Interviewer: The target is Ferredoxin-2, an iron-sulfur electron carrier, with this sequence: MTYVVTDNCIACKYTDCVEVCPVDCFYEGENTLVIHPDECIDCGVCEPECPADAIRPDTEPGMEDWVEFNRTYASQWPVITIKKDPMPDHKKYDGETGKREKYFSPNPGTGD

The starting design is a 66-residue minibinder: AYRERKERKLSELAEEFKEEMIKKLEKKPKKGNSPKKKRALKRLKKMSKATLRAKMARFLRAKLKW

The two are predicted to dock like this:
């Protein structure tokens, strides 16, 4: 059981969530975040922190693909524990759907 | 008094949830003796009530449906 970062984070990357994680299981991509599913303790503390509602429990219907998306990149990207400014154009992309197909970058972020 | 009672409930609930989080983290697979797991446990055990409550405020208010 885990939480996962989903489509709403892409191109926004608000990062409010990272500072409340007790186990520091967030990893930073160039334009999104992921949660390492095997490090997550399923506490749910991060979910209400996200202004874009990008963080969902893996028990929601249709989350299986997002769980594997998060697992794939959590092993490649640097850890992030300190809140950063959002992506420059976050307001333009906040609320848009289908961002994984349009805008997702597989490149790592800078992390801490 | 009403606000003070809410703050005391939040602190009590945060403490209970801290213990739950420690138990969940301790039960994670111990393969490879993860240094990250060890650091997380130390931080969680040392975390003050005030820090924990501040980090969890939104989450706890949602659980209490406030």

Where does it sit?

Designer: On a site made mostly of loops, where the target's Pro22, Val23, Ile41 and Val45 offer nonpolar surface among acidic Asp24, Glu39 and Glu49. All structures and outcomes here are computed, not measured.

Interviewer: The first step is L25F+A40E. Binder Leu25 touches target Val23 and Ile41, and binder Ala40 also meets that valine. Does this undermine what the design does well?

Designer: Yes, severely, the predictions say. No reliable pose emerges. A bulky ring may fit poorly, or the acidic site may repel glutamate.

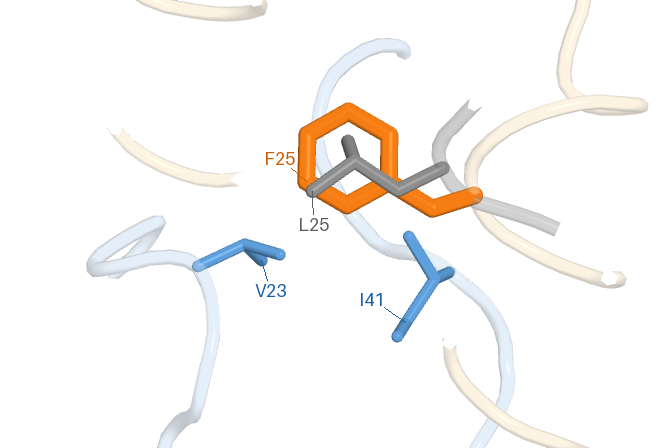
L25F beside target Val23 and Ile41, with the old side chain gray, the new one orange and target residues blue. Only one of the repeated predictions is pictured each time, with dashes for its possible hydrogen bonds; only those that persist from model to model count as bonds in the text.

Interviewer: In the binder's third helix, Met56 touches target Val45, while Arg58 lies against target Pro48 and pairs with Glu49. Is M56Y+R58K an upgrade?

Designer: Yes, a predicted upgrade, and it becomes the running best. Tyr56 keeps the Val45 contact, rests on target Val20 and hydrogen-bonds to its backbone. Lys58 retains the salt bridge. Tyrosine's added contacts may explain the gain, though neither mutation is tested alone.

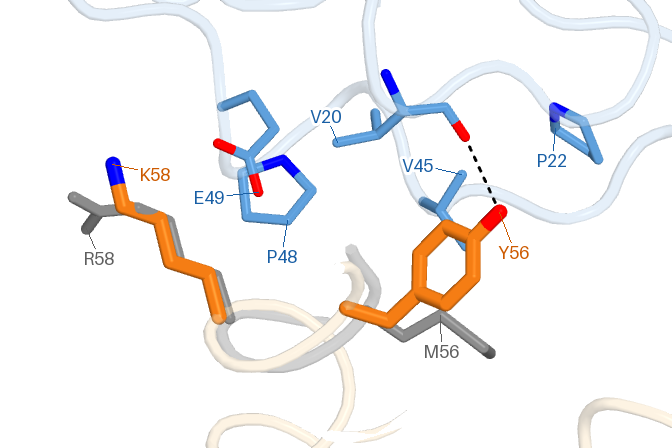
M56Y+R58K with target Val20, Pro22, Val45, Pro48 and Glu49.

Interviewer: Rate K23R+L25I, in the first helix. Binder Lys23 has no lasting contact, and Leu25 sits on target Val23 and Ile41.

Designer: Beneficial, by prediction, so both carry forward. Arg23 stays free and Ile25 touches the same pair. Isoleucine's branching might fit better, but the contacts don't explain the gain.

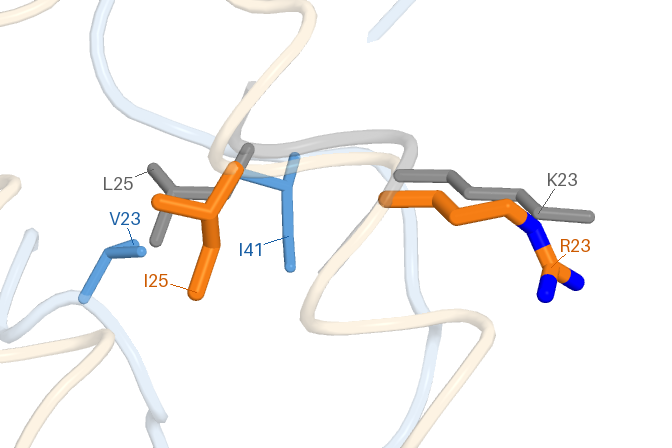
K23R+L25I with target Val23 and Ile41.

Interviewer: Binder Lys24 touches target Ile41 and bonds to the backbone of its neighbour Asp42; binder Ala62 has no partner. Should K24R+A62M bind worse than the running best?

Designer: No, it is expected to bind about the same, and isn't kept. Arg24 adds a hydrogen bond to the target's Ile41 backbone and Met62 grazes target Pro48, without evident net benefit.

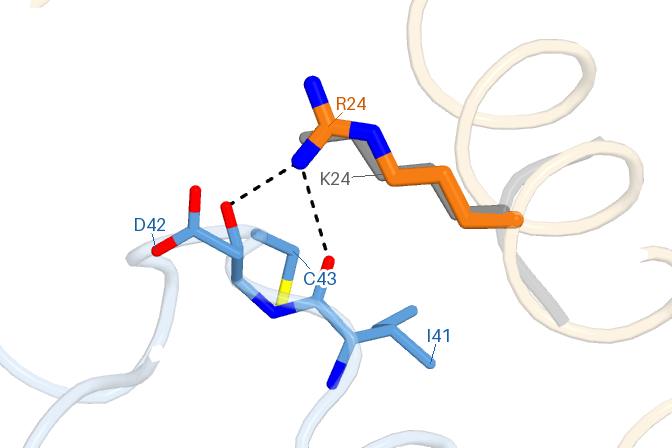
K24R beside target Ile41, Asp42 and Cys43.

Interviewer: Would I regret ordering I25F+F59L? Binder Ile25 covers target Val23 and Ile41, and Phe59, in the binder's third helix, covers target Gly44 and Val45.

Designer: Probably; predicted binding gets far worse, with no dependable pose. Both replacements are hydrophobic, which suggests that shape matters too.

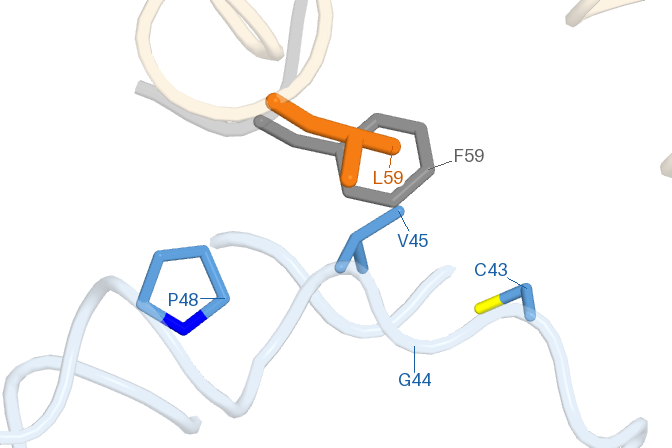
F59L with target Cys43, Gly44, Val45 and Pro48.

Interviewer: Does I25K+F59M, at those same nonpolar contacts, weaken the interaction?

Designer: Yes, greatly in the model, which cannot place the binder with confidence. Burying lysine's charge could be costly, as could losing the flat ring.

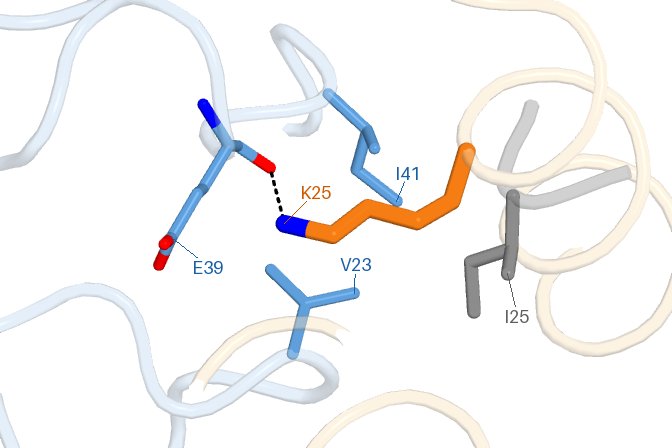
I25K with target Val23, Glu39 and Ile41.

Interviewer: K55F+F59K replaces that ring and binder Lys55, which bonds to the target's Glu19 backbone and touches Val20. Does it undermine the running best?

Designer: Yes, predicted binding falls sharply. Phe55 rests on the same target residues but cannot make lysine's hydrogen bond. Lys59 still reaches target Gly44 and Val45, though a flexible, charged chain probably covers them poorly.

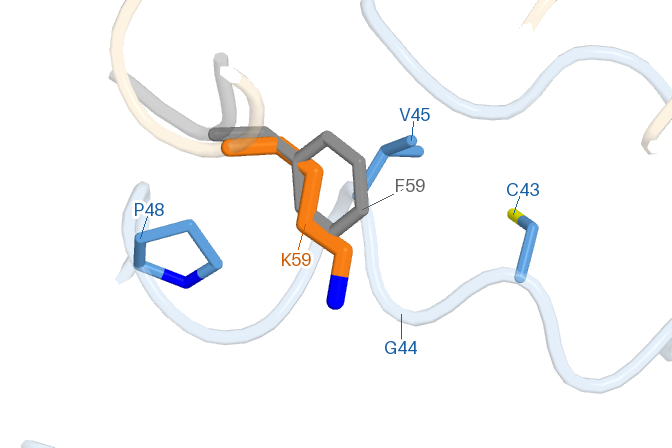
F59K with target Cys43, Gly44, Val45 and Pro48.

Interviewer: In the binder's second helix, Lys36 hydrogen-bonds to the target's Asp24 backbone and Tyr27, and forms a salt bridge with Glu39. Is K36E+F59L, which also swaps the ring, an upgrade?

Designer: No, a large predicted downgrade. Glu36 loses all those contacts, plausibly through repulsion between like charges. Leu59 holds target Val45 but leaves Gly44, so both mutations may contribute.

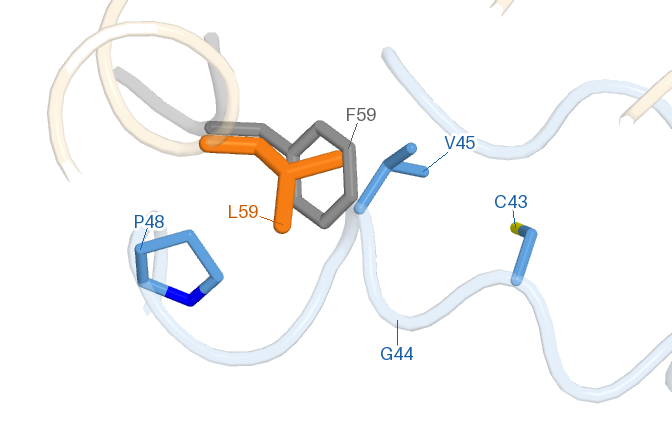
F59L beside target Gly44 and Val45.

Interviewer: Rate K36R+K58I. It changes that same lysine and binder Lys58, which touches target Pro48 and pairs with Glu49.

Designer: Very harmful, by prediction. Arg36 keeps the polar bonds but no longer nestles against target Asp24. Ile58 keeps the proline contact and loses the salt bridge. That loss is a plausible cause, though arginine may also fit less well.

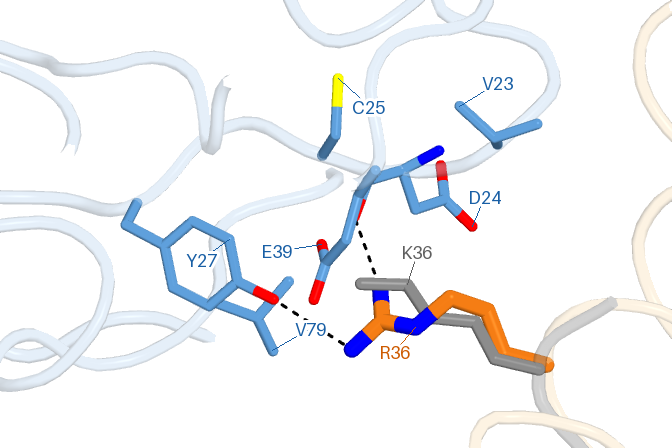
K36R with target Asp24, Tyr27 and Glu39.

Interviewer: Should K24R+R53K bind worse? Binder Lys24 meets target Ile41 and Asp42, while binder Arg53 has no regular contact.

Designer: No, it is predicted to bind better, and becomes the running best. Arg24 bonds to the backbone of both target residues, as its several hydrogen-bond donors allow, and Lys53 stays free. The same bonds brought no gain alongside A62M, so they can't take sole credit.

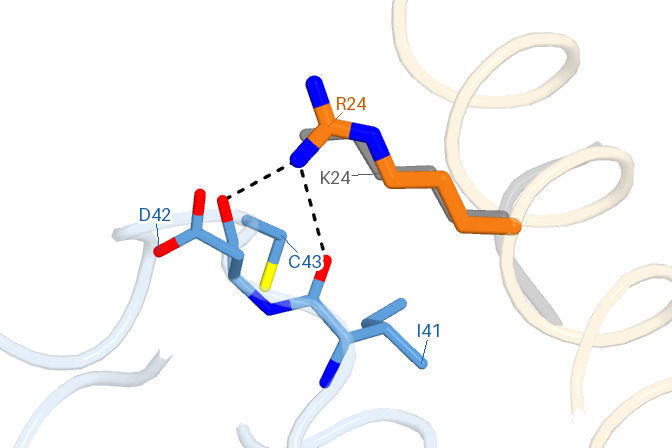
K24R with target Ile41, Asp42 and Cys43.

Interviewer: R24N+R43I+F59L replaces that arginine, the ring and binder Arg43, which bonds to the target's Pro22 backbone and pairs with its Asp24. Would I regret ordering it?

Designer: Probably; modelled binding is far worse. Ile43 loses touch with the target and Asn24 drops the bond to target Asp42, while Leu59 keeps the ring's partners. The missing polar bonds and positive charges probably contribute.

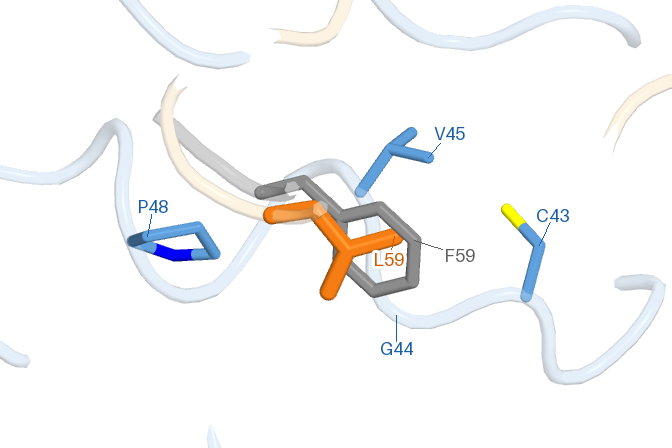
F59L near target Gly44, Val45 and Pro48.

Interviewer: I25L+F59K restores leucine over target Val23 and Ile41, and replaces the ring over Gly44 and Val45. Does it weaken the interaction?

Designer: Yes, it is predicted to. Both positions keep their partners, so contacts alone don't explain it; lysine may be a poor match for nonpolar surface.

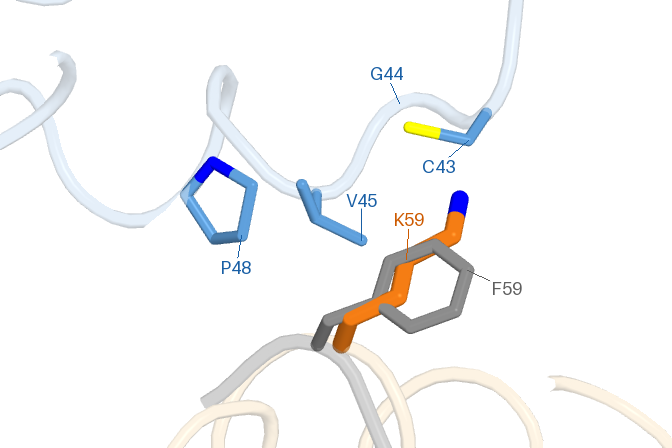
F59K beside target Gly44 and Val45.

Interviewer: Does R24I+F59R undermine the running best? It changes that ring and the binder arginine bonded to target Ile41 and Asp42.

Designer: Yes, heavily, in the predictions. Ile24 still touches target Ile41, but its hydrocarbon side chain cannot hydrogen-bond. Arg59 keeps the ring's partners while bringing charge to them. Either could be costly.

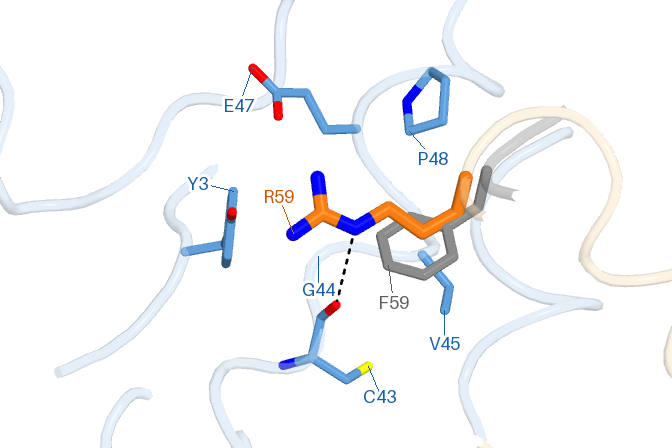
F59R with target Gly44, Val45, Glu47 and Pro48.

Interviewer: Is K36Q+K55E an upgrade? Binder Lys36 engages target Asp24, Tyr27 and Glu39, and binder Lys55 engages target Glu19 and Val20.

Designer: No, a steep predicted downgrade, without a convincing pose. Removing positive charges and adding a negative one likely erodes attraction to this acidic site.

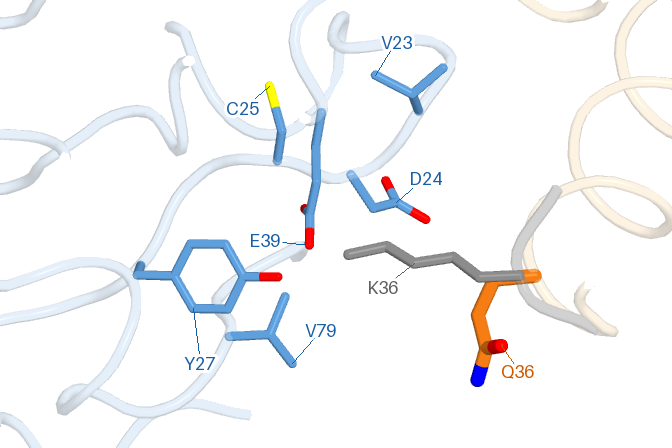
K36Q laid onto the earlier design's pose, with target Asp24, Tyr27 and Glu39.

Interviewer: Rate A1S+F17M+A50E. Phe17, in the binder's first helix, touches target Cys43 and Val45; neither alanine has a lasting contact.

Designer: Beneficial, the predictions say, and all three join the running best. Met17 only brushes target Val45, but binder Met21 now reaches both Cys43 and Val45. Removing the ring may let it settle in. Ser1 and Glu50 stay off the target, though they could act indirectly.

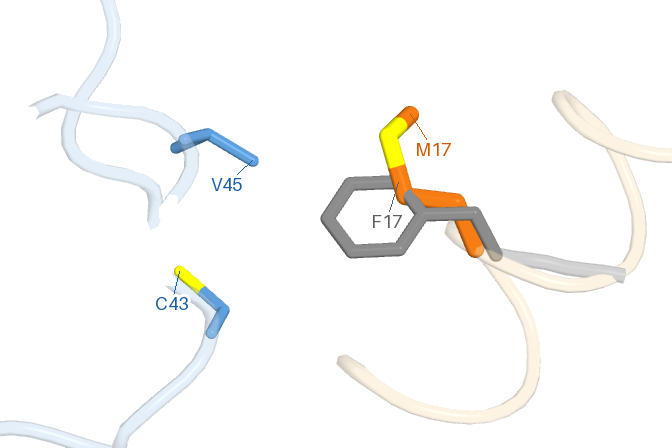
F17M with target Cys43 and Val45.

Interviewer: Should E26Q+F59Y bind worse? Binder Glu26 has no partner, and Phe59 lies over target Gly44 and Val45.

Designer: No, predicted binding is about the same, so the running best stays. Gln26 remains free and Tyr59 keeps both contacts, suggesting that an aromatic ring serves with or without a hydroxyl.

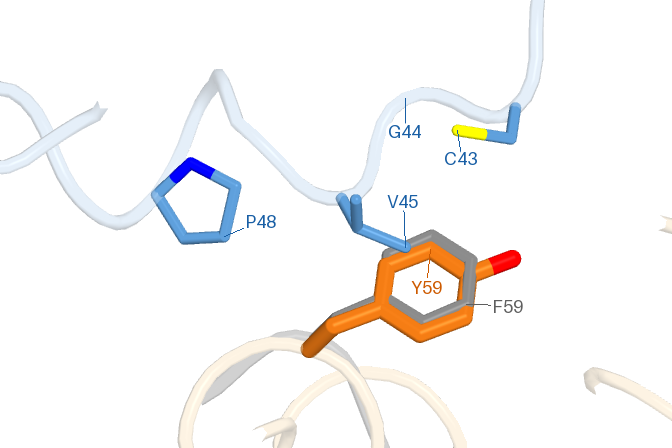
F59Y with target Cys43, Gly44, Val45 and Pro48.

Interviewer: Would I regret ordering R24Y+I25F? Those binder neighbours together hold target Val23, Ile41 and Asp42.

Designer: Probably; computed binding is far worse, and no trustworthy pose appears. Adjacent rings may crowd the patch while sacrificing arginine's bonds. Each variant with Phe25 has fared badly, though always with another mutation present.

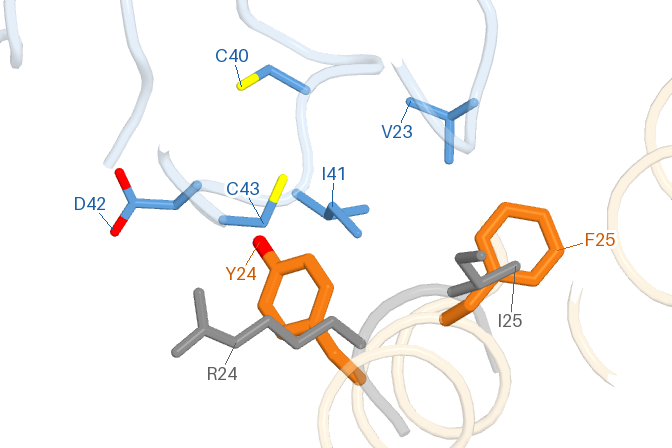
R24Y+I25F laid onto the earlier design's pose, with target Val23, Ile41 and Asp42.

Interviewer: Binder Met17 skims target Val45, and binder Tyr56 holds target Val20 and Val45. Does M17I+Y56P weaken the interaction?

Designer: Yes, drastically in the model, leaving the pose uncertain. Proline removes tyrosine's ring and hydroxyl and may distort the third helix; isoleucine's share is unknown.

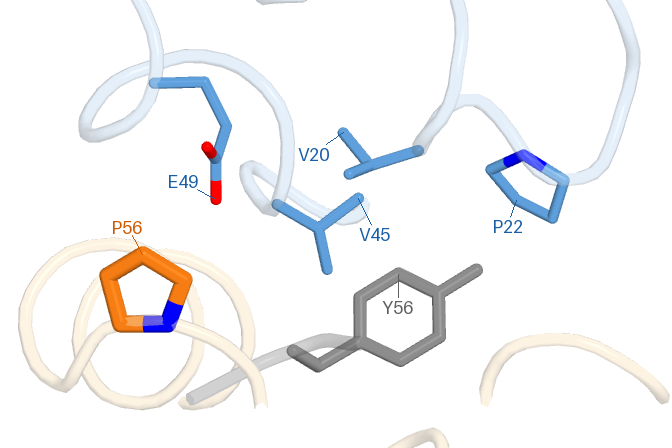
Y56P laid onto the earlier design's pose, with target Val20, Pro22, Val45 and Glu49.

Interviewer: Does K46R+F59Y+A62M undermine the running best? Of those binder residues, only Phe59 steadily touches the target, at Gly44 and Val45.

Designer: No, it is predicted to keep pace, and isn't adopted. Tyr59 preserves those contacts, while Arg46 and Met62 find no steady partner, which probably explains the tie.

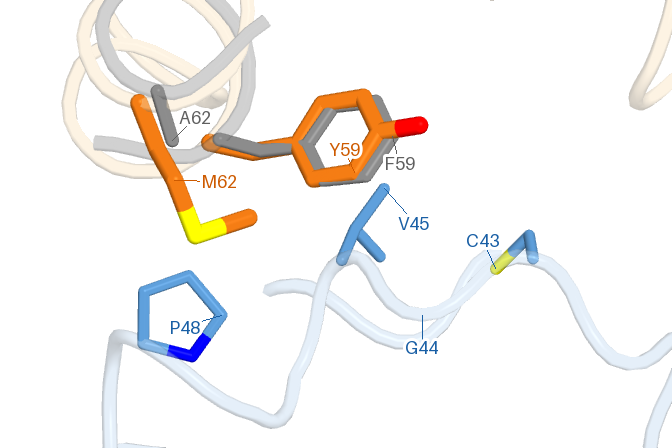
F59Y+A62M with target Cys43, Gly44, Val45 and Pro48.

Interviewer: Which design is best overall?

Designer: The one carrying A1S+F17M+K23R+K24R+L25I+A50E+R53K+M56Y+R58K. It has a confidently modelled interface and is predicted to bind far better than the start: SYRERKERKLSELAEEMKEEMIRRIEKKPKKGNSPKKKRALKRLKKMSKETLKAKYAKFLRAKLKW

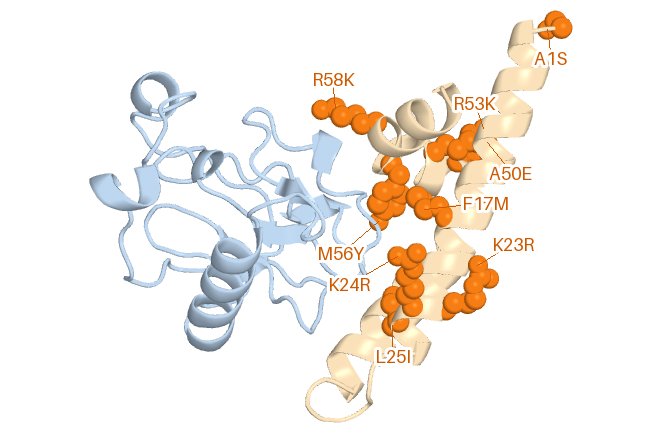
The final complex, with the target pale blue, the binder pale orange and side chains changed from the start as orange spheres.

Interviewer: So what does this target want from a binder?

Designer: The predictions favor a well-fitted nonpolar centre. Binder Met21 spans target Pro22, Ile41, Cys43 and Val45, binder Ile25 covers target Val23 and Ile41, and binder Leu44 meets target Pro22. In the third helix they favor tyrosine at 56, which both covers and hydrogen-bonds to target Val20, and phenylalanine or tyrosine at 59, over target Gly44 and Val45.

Around that centre they favor positive hydrogen-bond donors. Binder Lys36, Arg43 and Lys58 pair with target Glu39, Asp24 and Glu49 respectively, while binder Arg24, Lys28 and Lys55 bond to the target's backbone.

Because the mutations come in groups, individual blame is an inference. Still, the predictions argue against phenylalanine or lysine at binder position 25, proline at 56, a nonaromatic residue at 59, and trading the interface's positive side chains for neutral or acidic ones.